# Design review: an antibody Fv against YgiN

A lysine at the end of a helix sits where both chains of the starting antibody meet the target, quinol monooxygenase YgiN from Mucilaginibacter.

Target sequence: MNSKIKLIANIDILPGFEEEVKNAMVAMAMETRKETGCELFLVNTREDSPQMIVNYEVYQNQEAFELHKTYAYAATFFDYVKGKIKDDKIEVVYLTGLSS

Starting Fv: VH: EVQLQQSGPELVQPGASVKISCKTSGYLFKFFATHWVKQSHGKSLEWIGGIIPVIGKTSYKQSFKDKATLTVDKSSSTAYMELNSLTSEDSAVYYCATLSFEYWGQGTLVTVSA VL: DILLTQSPAILSVSPGERVSFSCRASQSIKNNLHWFQQRINGSPRLLIEYASTLLSGIPSRFSGSGSGTDFTLTINSVESEDIADYYCQQGSGYSATFGSGTKLEIK

Computed backbone of the complex, before any changes:
């Protein structure tokens, strides 16, 4: 069964690294949107917690999402943000669509 | 708009070195690889190497590891490639490219001797 | 060490004909294969990303297909402005490989 992957990625930026991490995410988004398997890649921060990046991402299927993680620009992002985000962790919350 | 402007043509003697610049604008330079590509007259494209400024990572095709040195100046958003110990085999057009080869410089002709 | 083998080296066709360019990878590269055009005295120009995604501004007569090891660039109806060399390219962003190229000639 070929199911789309819909997710929210949460990143809690540590104090003093907000501009660096936001810019890095914007750069990664430019390349990610080129991927055939990436249908949507929206980069946001929470208004009530501007250090919190919240991405809404849609991939064609699980293979497309796994492939996204193998590209140099994705690896560059993860390497660059080490020590700049809480627990060196991107929290991924998978979503089930209620409408198309 | 994304722009890559390369330095002008070079006429150099065998055994010398040359440093080619690639000045960029219109994007977040330090987060993207800048790649360098060689094309001898009438020949195919040959990848030399690439550099990712923000993490300081350089990668080279094996045959160019002792020939080319890639550097960047992040403050001026400029990439450089230095070619050493030049021979006639190094005569070629050299391109810089970025954003997964979506944008290319205009090319820099290097002519060694003659 | 991934090799990209393009065939044939030269394609000779008449205007309006359909042509296809072949690129074969020495091992699976999934859909990470891109196509370029280079006219005489020009810089390479990206046509197709990720095997099949046509870049903005590229004429719709160009298309790409394939995955894994076998990839095809197609021009449905060749025009005189399509006289150029065509290259396939793969890479993870750390390194890259170009194919040897196919020259398109008009009879």
């Amino acid at each position: 069964m070929n199911s789309k992957i819909k997710l929210i990625a949460n990143i809690d930026i540590l104090p003093g690294f907000e501009e660096e991490v936001k810019n890095a995410m914007v750069a990664m988004a430019m390349e990610t949107r080129k991927e055939t398997g990436c249908e949507l890649f929206l980069v946001n921060t929470r208004e009530d917690s501007p250090q919190m990046i919240v991405n809404y991402e849609v991939y064609q299927n699980q293979e497309a999402f796994e492939l996204h993680k193998t590209y140099a620009y994705a690896a560059t992002f993860f390497d660059y943000v080490k020590g700049k985000i809480k627990d060196d962790k991107i929290e991924v919350v998978y979503l089930t669509g209620l409408s198309s | 708009e994304v722009q890559l402007q390369q330095s002008g043509p070079e006429l150099v003697q065998p055994g010398a070195s040359v440093k080619i610049s690639c000045k960029t604008s219109g994007y977040l330079f330090k987060f993207f690889a800048t790649h360098w590509v060689k094309q001898s007259h009438g020949k195919s494209l040959e990848w030399i190497g690439g550099i990712i400024p923000v993490i300081g990572k350089t990668s080279y095709k094996q045959s160019f590891k002792d020939k080319a040195t890639l550097t960047v100046d992040k403050s001026s958003s400029t990439a450089y490639m230095e070619l050493n110990s030049l021979t006639s085999e190094d005569s070629a057009v050299y391109y810089c490219a970025t954003l997964s080869f979506e944008y290319w410089g205009q090319g820099t002709l290097v002519t060694v001797s003659a | 060490d991934i090799l990209l083998t393009q065939s044939p080296a030269i394609l000779s066709v008449s205007p309006g004909e359909r042509v296809s360019f072949s690129c074969r990878a020495s091992q699976s590269i999934k859909n990470n294969l891109h196509w370029f055009q280079q006219r005489i005295n020009g810089s390479p120009r990206l046509l197709i990303e990720y095997a099949s995604t046509l870049l903005s501004g590229i004429p719709s007569r160009f298309s790409g297909s394939g995955s894994g090891t076998d990839f095809t660039l197609t021009i449905n109806s060749v025009e005189s402005e399509d006289i150029a060399d065509y290259y396939c390219q793969q890479g993870s962003g750390y390194s890259a490989t170009f194919g040897s190229g196919t020259k398109l000639e008009i009879k």

That lysine is Lys34. Binder residues carry H: (heavy) or L: (light), target residues have no prefix, and numbering is sequential along each chain. All structures and outcomes here are model predictions, untested by experiment. Each round is compared with the baseline, the best design so far.

## Round 1: H:F31L/L:N31D/L:N32Q

H:Phe31 in CDR-H1 rests against Asn23, Ala24, Ala27 and Tyr80, while both CDR-L1 asparagines graze Tyr71. Following these substitutions, the target is predicted to be bound far worse, and the baseline stays. No reliable pose emerges. Losing the broad aromatic contact is a plausible cause, but it is not isolated.

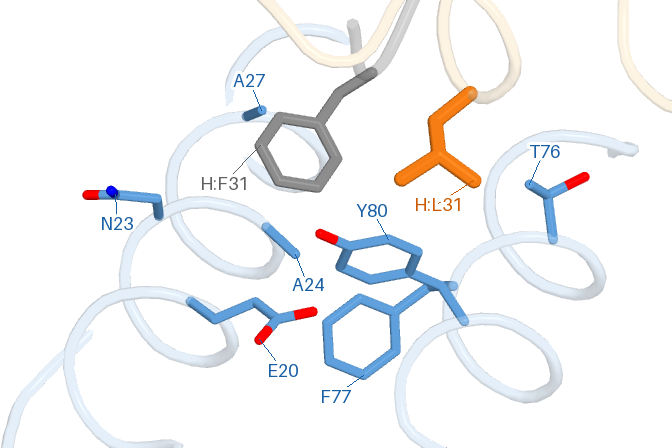
H:F31L near Asn23, Ala27 and Tyr80, with the old side chain gray, the new one orange and target residues blue. Throughout, dashed lines are the polar contacts of just the one model drawn; the text counts only contacts that most of the models share.

## Round 2: L:N31D/L:E49L/L:T53R

L:Asn31 brushes Thr36, Leu67 and Tyr71, framework L:Glu49 lies against Lys34, and L:Thr53 in CDR-L2 hydrogen-bonds to Thr36. Under this variant, the modelled interaction is favoured, and it becomes the baseline.

L:Asp31 hydrogen-bonds to Tyr71, L:Leu49 keeps the Lys34 contact, and L:Arg53 bonds to the backbone of Arg33, Lys34 and Glu35. Arginine probably suits the exposed carbonyls at this helix end, though the credit belongs to the set.

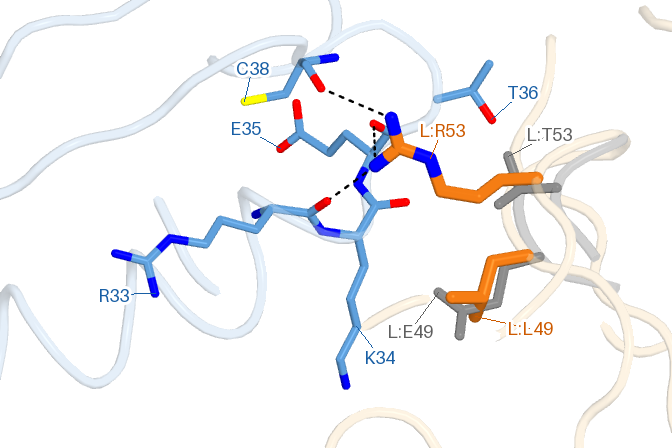
L:T53R/L:E49L beside Arg33, Lys34, Glu35 and Thr36.

## Round 3: H:F31W/H:L99I/L:S52Q

H:Phe31 covers the Ala24 and Tyr80 patch, the backbone of H:Leu99 in CDR-H3 bonds to Lys34, and L:Ser52 skims Thr36. Predicted affinity stands far below the baseline's. H:Trp31 keeps the same partners, H:Ile99 meets Glu31 without the Lys34 bond, and L:Gln52 leans on Thr36. The lost bond or the bulkier ring may be responsible.

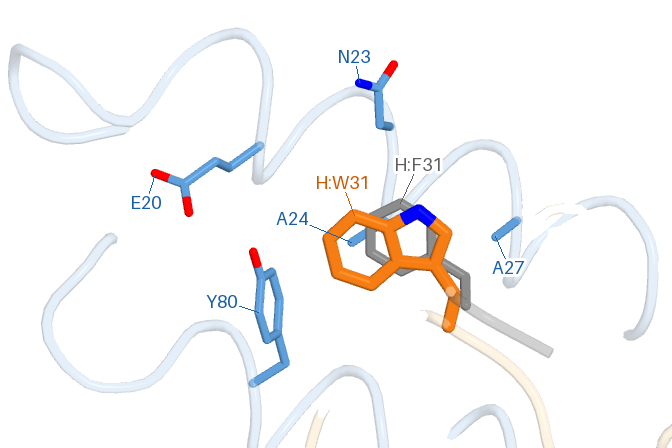
H:F31W among Asn23, Ala24, Ala27 and Tyr80.

## Round 4: H:E102D

H:Glu102 in CDR-H3 forms a salt bridge with Lys34. The computed effect of shortening it is strongly unfavourable. Aspartate keeps the bridge, but H:Leu99 and L:Arg53 lose their hydrogen bonds to Lys34, and H:Phe32 leaves Met30. The shorter acid seems to reach the lysine only by disturbing its neighbours.

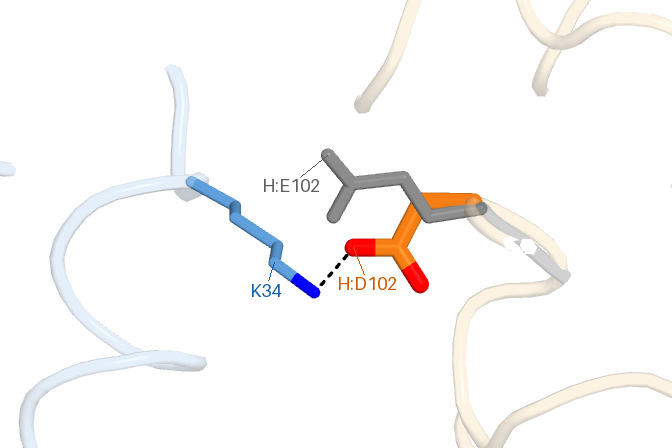
H:E102D next to Lys34.

## Round 5: H:I52V

H:Ile52 in CDR-H2 makes only glancing contact with Thr76. Against the target, the valine form is predicted to perform better, and it is carried forward. Valine's own contact stays marginal, but L:Tyr50 now meets Thr36 and L:Tyr94 bonds to the Ala72 backbone. Trimming a methyl group may let the Fv settle more closely.

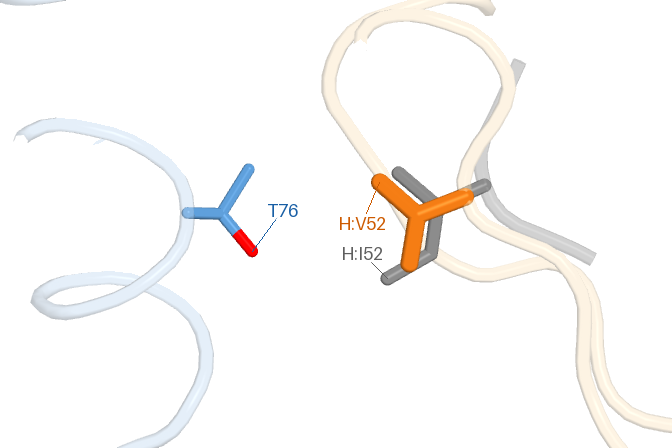
H:I52V next to Thr76.

## Round 6: H:L99H/L:Y94H

H:Leu99 offers its backbone to Lys34, while L:Tyr94 in CDR-L3 sits on Ala72 and hydrogen-bonds to it and Thr76. In this variant, modelled recognition is far poorer. H:His99 bonds to Glu31 instead of Lys34, and L:His94 keeps only the packing on Ala72. Histidine is probably too short to replace the tyrosine hydroxyl, though either substitution could be costly.

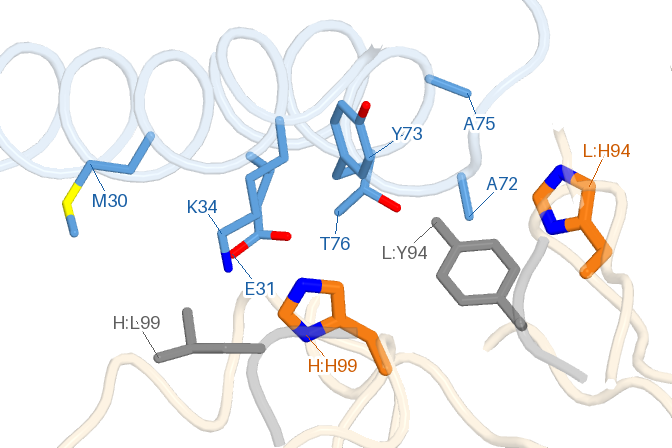
L:Y94H/H:L99H with Glu31, Lys34, Ala72 and Thr76.

## Round 7: L:G93V/L:Y94F

L:Gly93 just reaches Ala72, and L:Tyr94 bonds to Ala72 and Thr76. Following the change, the target is expected to be bound far less well. Both new side chains touch Ala72, but the tyrosine's hydrogen bonds vanish, as does the backbone bond between L:Ser92 and Ala72. The loop likely needs the hydroxyl, glycine's flexibility, or both.

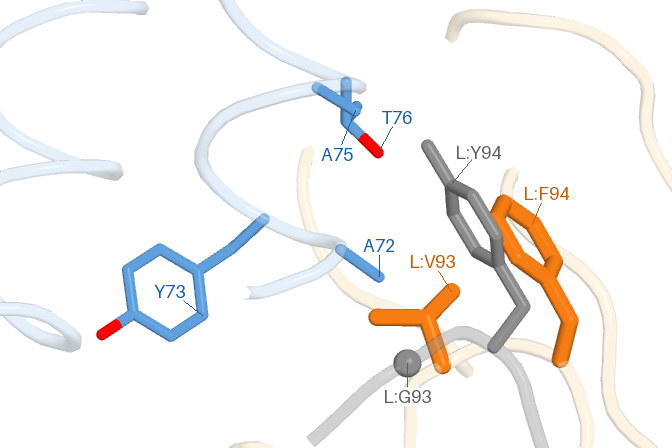
L:Y94F/L:G93V facing Ala72, Tyr73 and Thr76.

## Round 8: H:L99M/L:Y50E

H:Leu99 bonds to Lys34. L:Tyr50 in CDR-L2 spreads over Lys34, Glu35, Thr36 and Tyr71, hydrogen-bonding to Thr36 and Tyr73. Under this variant, the predicted interaction is heavily disfavoured, and no dependable pose results. Replacing a well-packed ring with an acid beside Glu35 is the likelier cause.

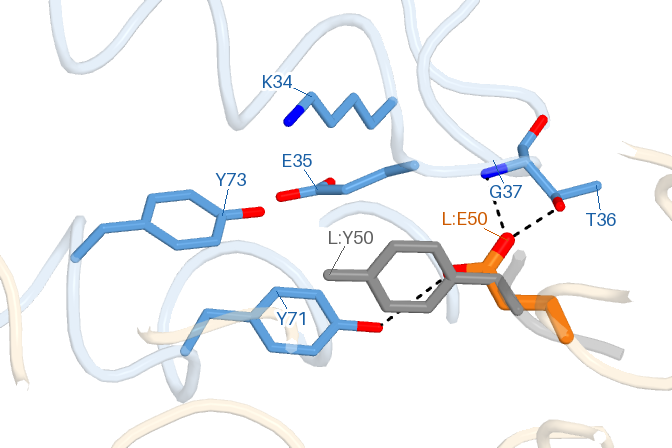
L:Y50E among Lys34, Glu35, Tyr71 and Tyr73.

## Round 9: H:G56D/H:L99M

H:Gly56 in CDR-H2 has no lasting target contact, and H:Leu99 holds Lys34 through its backbone. Computed affinity stands above the baseline's, so both substitutions are kept.

H:Met99 retains the bond and adds packing on Met30, which a flexible, unbranched chain may reach more easily. Contacts reveal no role for H:Asp56. Methionine's presence here also points to L:Y50E as the trouble in round 8.

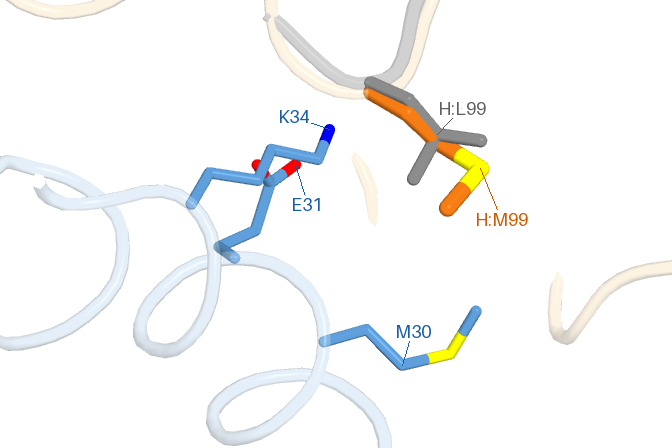
H:L99M beside Met30, Glu31 and Lys34.

## Round 10: H:F32W/H:M99N/H:S100K

H:Phe32 lies across Ala27, Met30 and Glu31, H:Met99 touches Met30 and Lys34, and H:Ser100 bonds to Glu31. The prediction for this set is strongly unfavourable, with no trustworthy pose. Crowding, lost hydrophobic contact and a positive charge near Lys34 could each contribute.

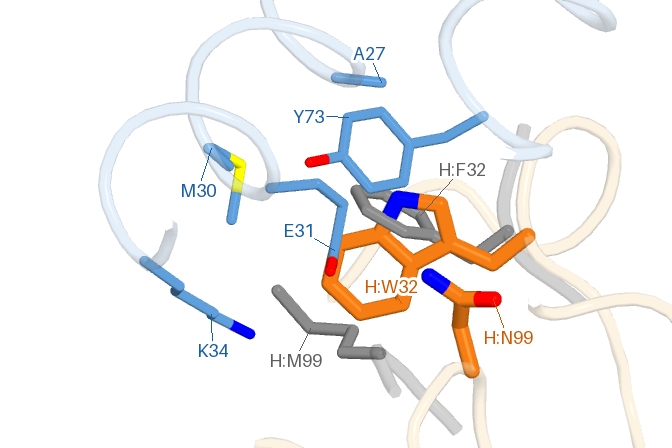
H:F32W/H:M99N near Ala27, Met30, Glu31 and Lys34.

## Round 11: H:F32M

Here H:Phe32, the CDR-H1 ring on Ala27, Met30 and Glu31, changes alone. The methionine form is modelled to perform far worse than the baseline. It keeps Ala27 and Glu31 but misses Met30, and H:Met99 loses both Met30 and its Lys34 bond. The rigid ring may brace CDR-H3 as well as cover the helix.

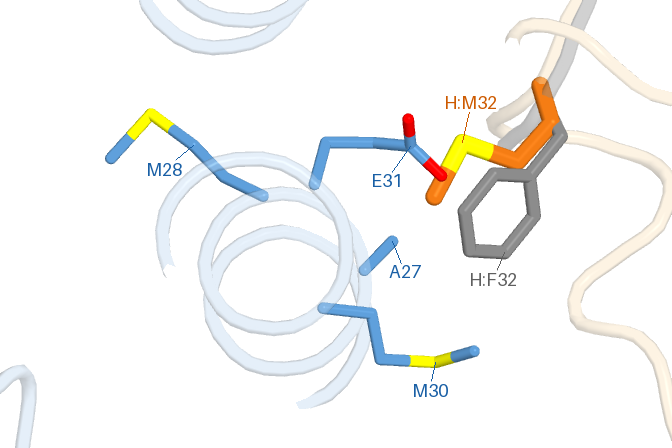
H:F32M against Ala27, Met30 and Glu31.

## Round 12: H:F31P/L:S92V

H:Phe31 spans Asn23, Ala24, Ala27 and Tyr80, while L:Ser92 touches Tyr71 and pairs backbones with Ala72. In this variant, predicted recognition is much poorer. H:Pro31 makes no stable contact, and L:Val92 merely grazes Tyr73. Proline probably cannot fill the ring's space, and valine may shift CDR-L3.

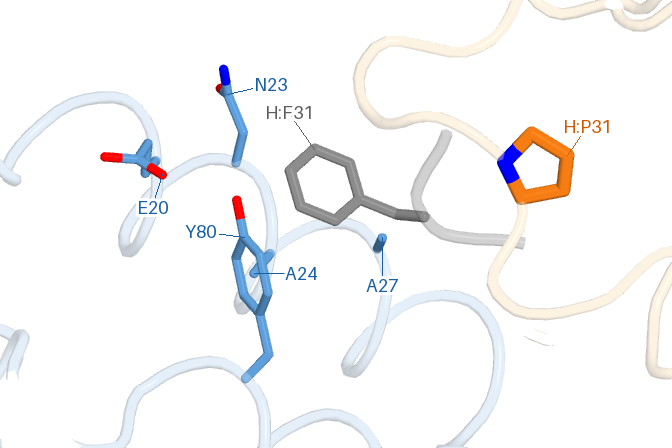
H:F31P near Asn23, Ala24, Ala27 and Tyr80.

## Round 13: H:M99E/L:R53K

H:Met99 contacts Met30 and Lys34, while L:Arg53 bonds to the Arg33 backbone and lies along Lys34 and Thr36. Following these substitutions, the target is predicted to be bound worse. L:Lys53 gives up only Thr36, whereas H:Glu99 loses both of methionine's partners. An acid beside Glu31 looks like the larger problem.

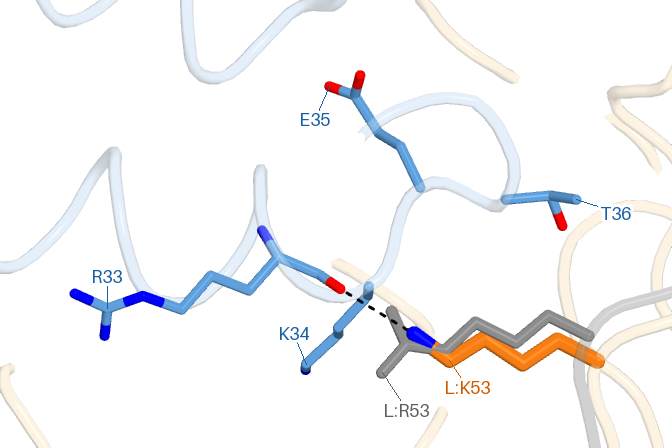
L:R53K beside Arg33, Lys34 and Thr36.

## Round 14: H:F31L/L:N32I/L:S92T

H:Phe31 occupies its patch by Tyr80, L:Asn32 brushes Tyr71, and L:Ser92 engages Tyr71 and Ala72. Under this variant, the computed interaction is strongly disfavoured. L:Ile32 packs against Tyr71 and L:Thr92 preserves serine's contacts, but H:Leu31 misses Asn23 and Ala27, and heavy-chain packing on Met30 is lost. As in round 1, leucine is suspect but not isolated.

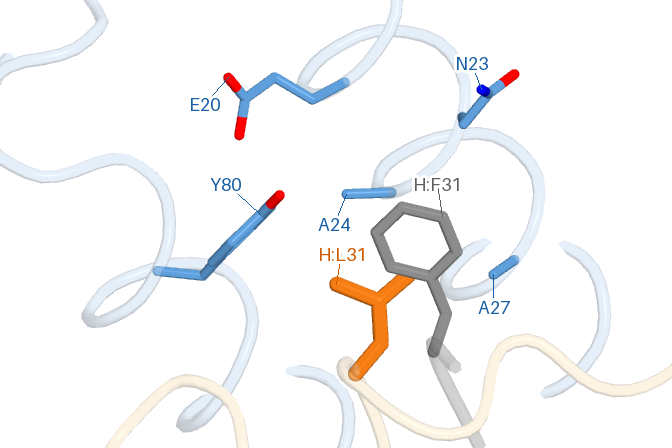
H:F31L among Asn23, Ala24, Ala27 and Tyr80.

## Round 15: H:M99I/L:L49D/L:S92W

H:Met99 meets Met30 and Lys34, L:Leu49 meets Lys34 and Thr36, and L:Ser92 bonds to Ala72. Expected affinity stands far below the baseline's. H:Ile99 keeps methionine's contacts, but L:Asp49 scarcely reaches the target and L:Trp92 trades Tyr71 and Ala72 for Leu67. L:Tyr50 and L:Arg53 also lose hydrogen bonds, suggesting a loosened light chain.

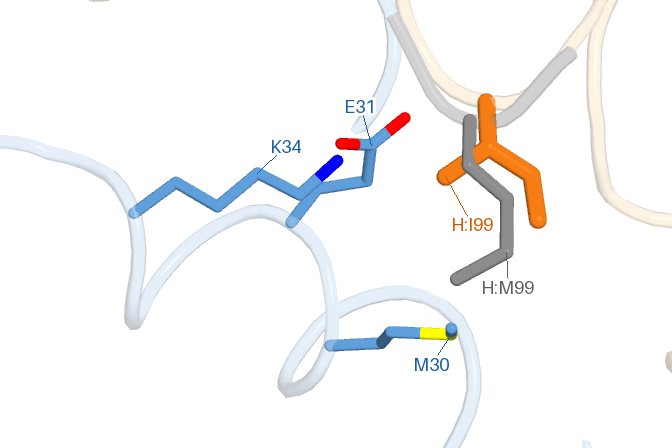
H:M99I beside Met30, Glu31 and Lys34.

## Round 16: L:R53Y

L:Arg53 runs past Lys34 and Thr36 and bonds to the Arg33 backbone. Tyrosine here is predicted to be highly unfavourable, and no convincing pose is found. A stiff, neutral ring presumably cannot reach the backbone carbonyl as arginine and lysine do.

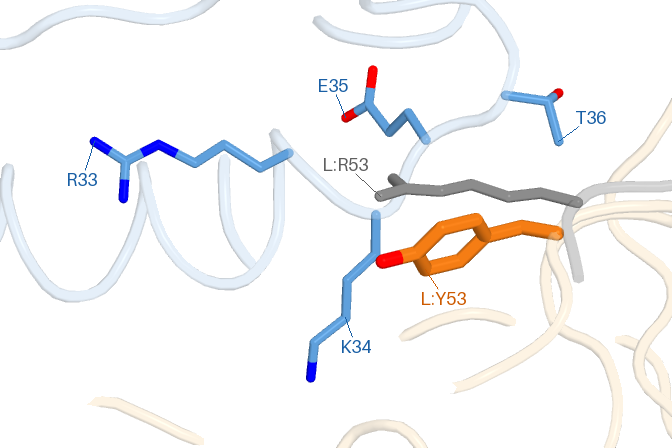
L:R53Y near Arg33, Lys34, Glu35 and Thr36.

## Round 17: H:L28W

H:Leu28 in CDR-H1 rests on Asn23. The tryptophan form is predicted to perform about on a par with the baseline, which stays. H:Trp28 adds Ala24 and Tyr80, but H:Phe31 shifts from Asn23 and Tyr80 toward Met28, Thr76 and Phe77, and H:Phe32 leaves Met30. Gains and losses appear to cancel.

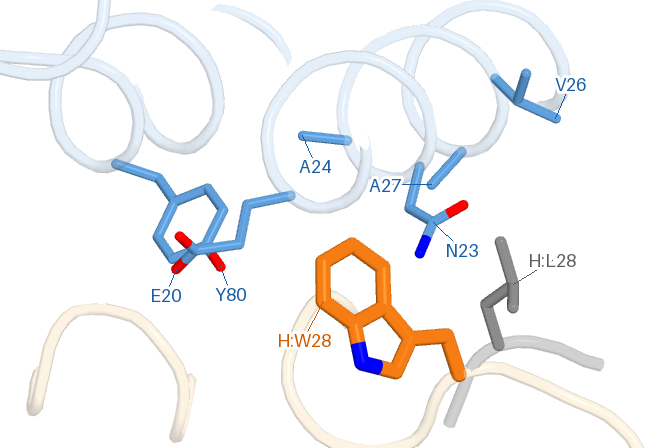
H:L28W near Asn23, Ala24 and Tyr80.

## The resulting design: H:I52V/H:G56D/H:L99M/L:N31D/L:E49L/L:T53R

The best design combines rounds 2, 5 and 9. It is predicted to bind far better than the start, and its interface is modelled with confidence.

Final Fv: VH: EVQLQQSGPELVQPGASVKISCKTSGYLFKFFATHWVKQSHGKSLEWIGGIVPVIDKTSYKQSFKDKATLTVDKSSSTAYMELNSLTSEDSAVYYCATMSFEYWGQGTLVTVSA VL: DILLTQSPAILSVSPGERVSFSCRASQSIKDNLHWFQQRINGSPRLLILYASRLLSGIPSRFSGSGSGTDFTLTINSVESEDIADYYCQQGSGYSATFGSGTKLEIK

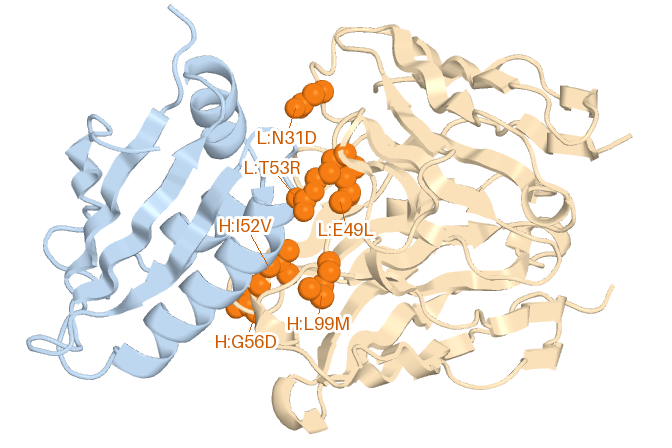
The final complex, with the target pale blue, the binder pale orange and side chains that differ from the start as orange spheres.

## What YgiN wants from a binder

The predictions favour surrounding Lys34 with a full-length glutamate at H:102, the backbone of H:99, leucine at L:49 and tyrosine at L:50, while a long, flexible cation at L:53 reaches the helix end. Along the helices they favour phenylalanine at H:31 and H:32, and methionine at H:99 against Met30. Around Tyr71, Ala72 and Thr76 they favour hydrogen bonds from L:Asp31, L:Tyr94 and the backbone of L:Ser92. The smaller valine is preferred at H:52, and H:28 tolerates tryptophan.

The clearest things to avoid, each seen alone, are a shorter acid at H:102, methionine at H:32 and tyrosine at L:53. Combined substitutions also argue, less directly, against polar residues at H:99, replacing H:Phe31, L:Tyr50 or L:Tyr94, and adding bulk at L:92 or L:93.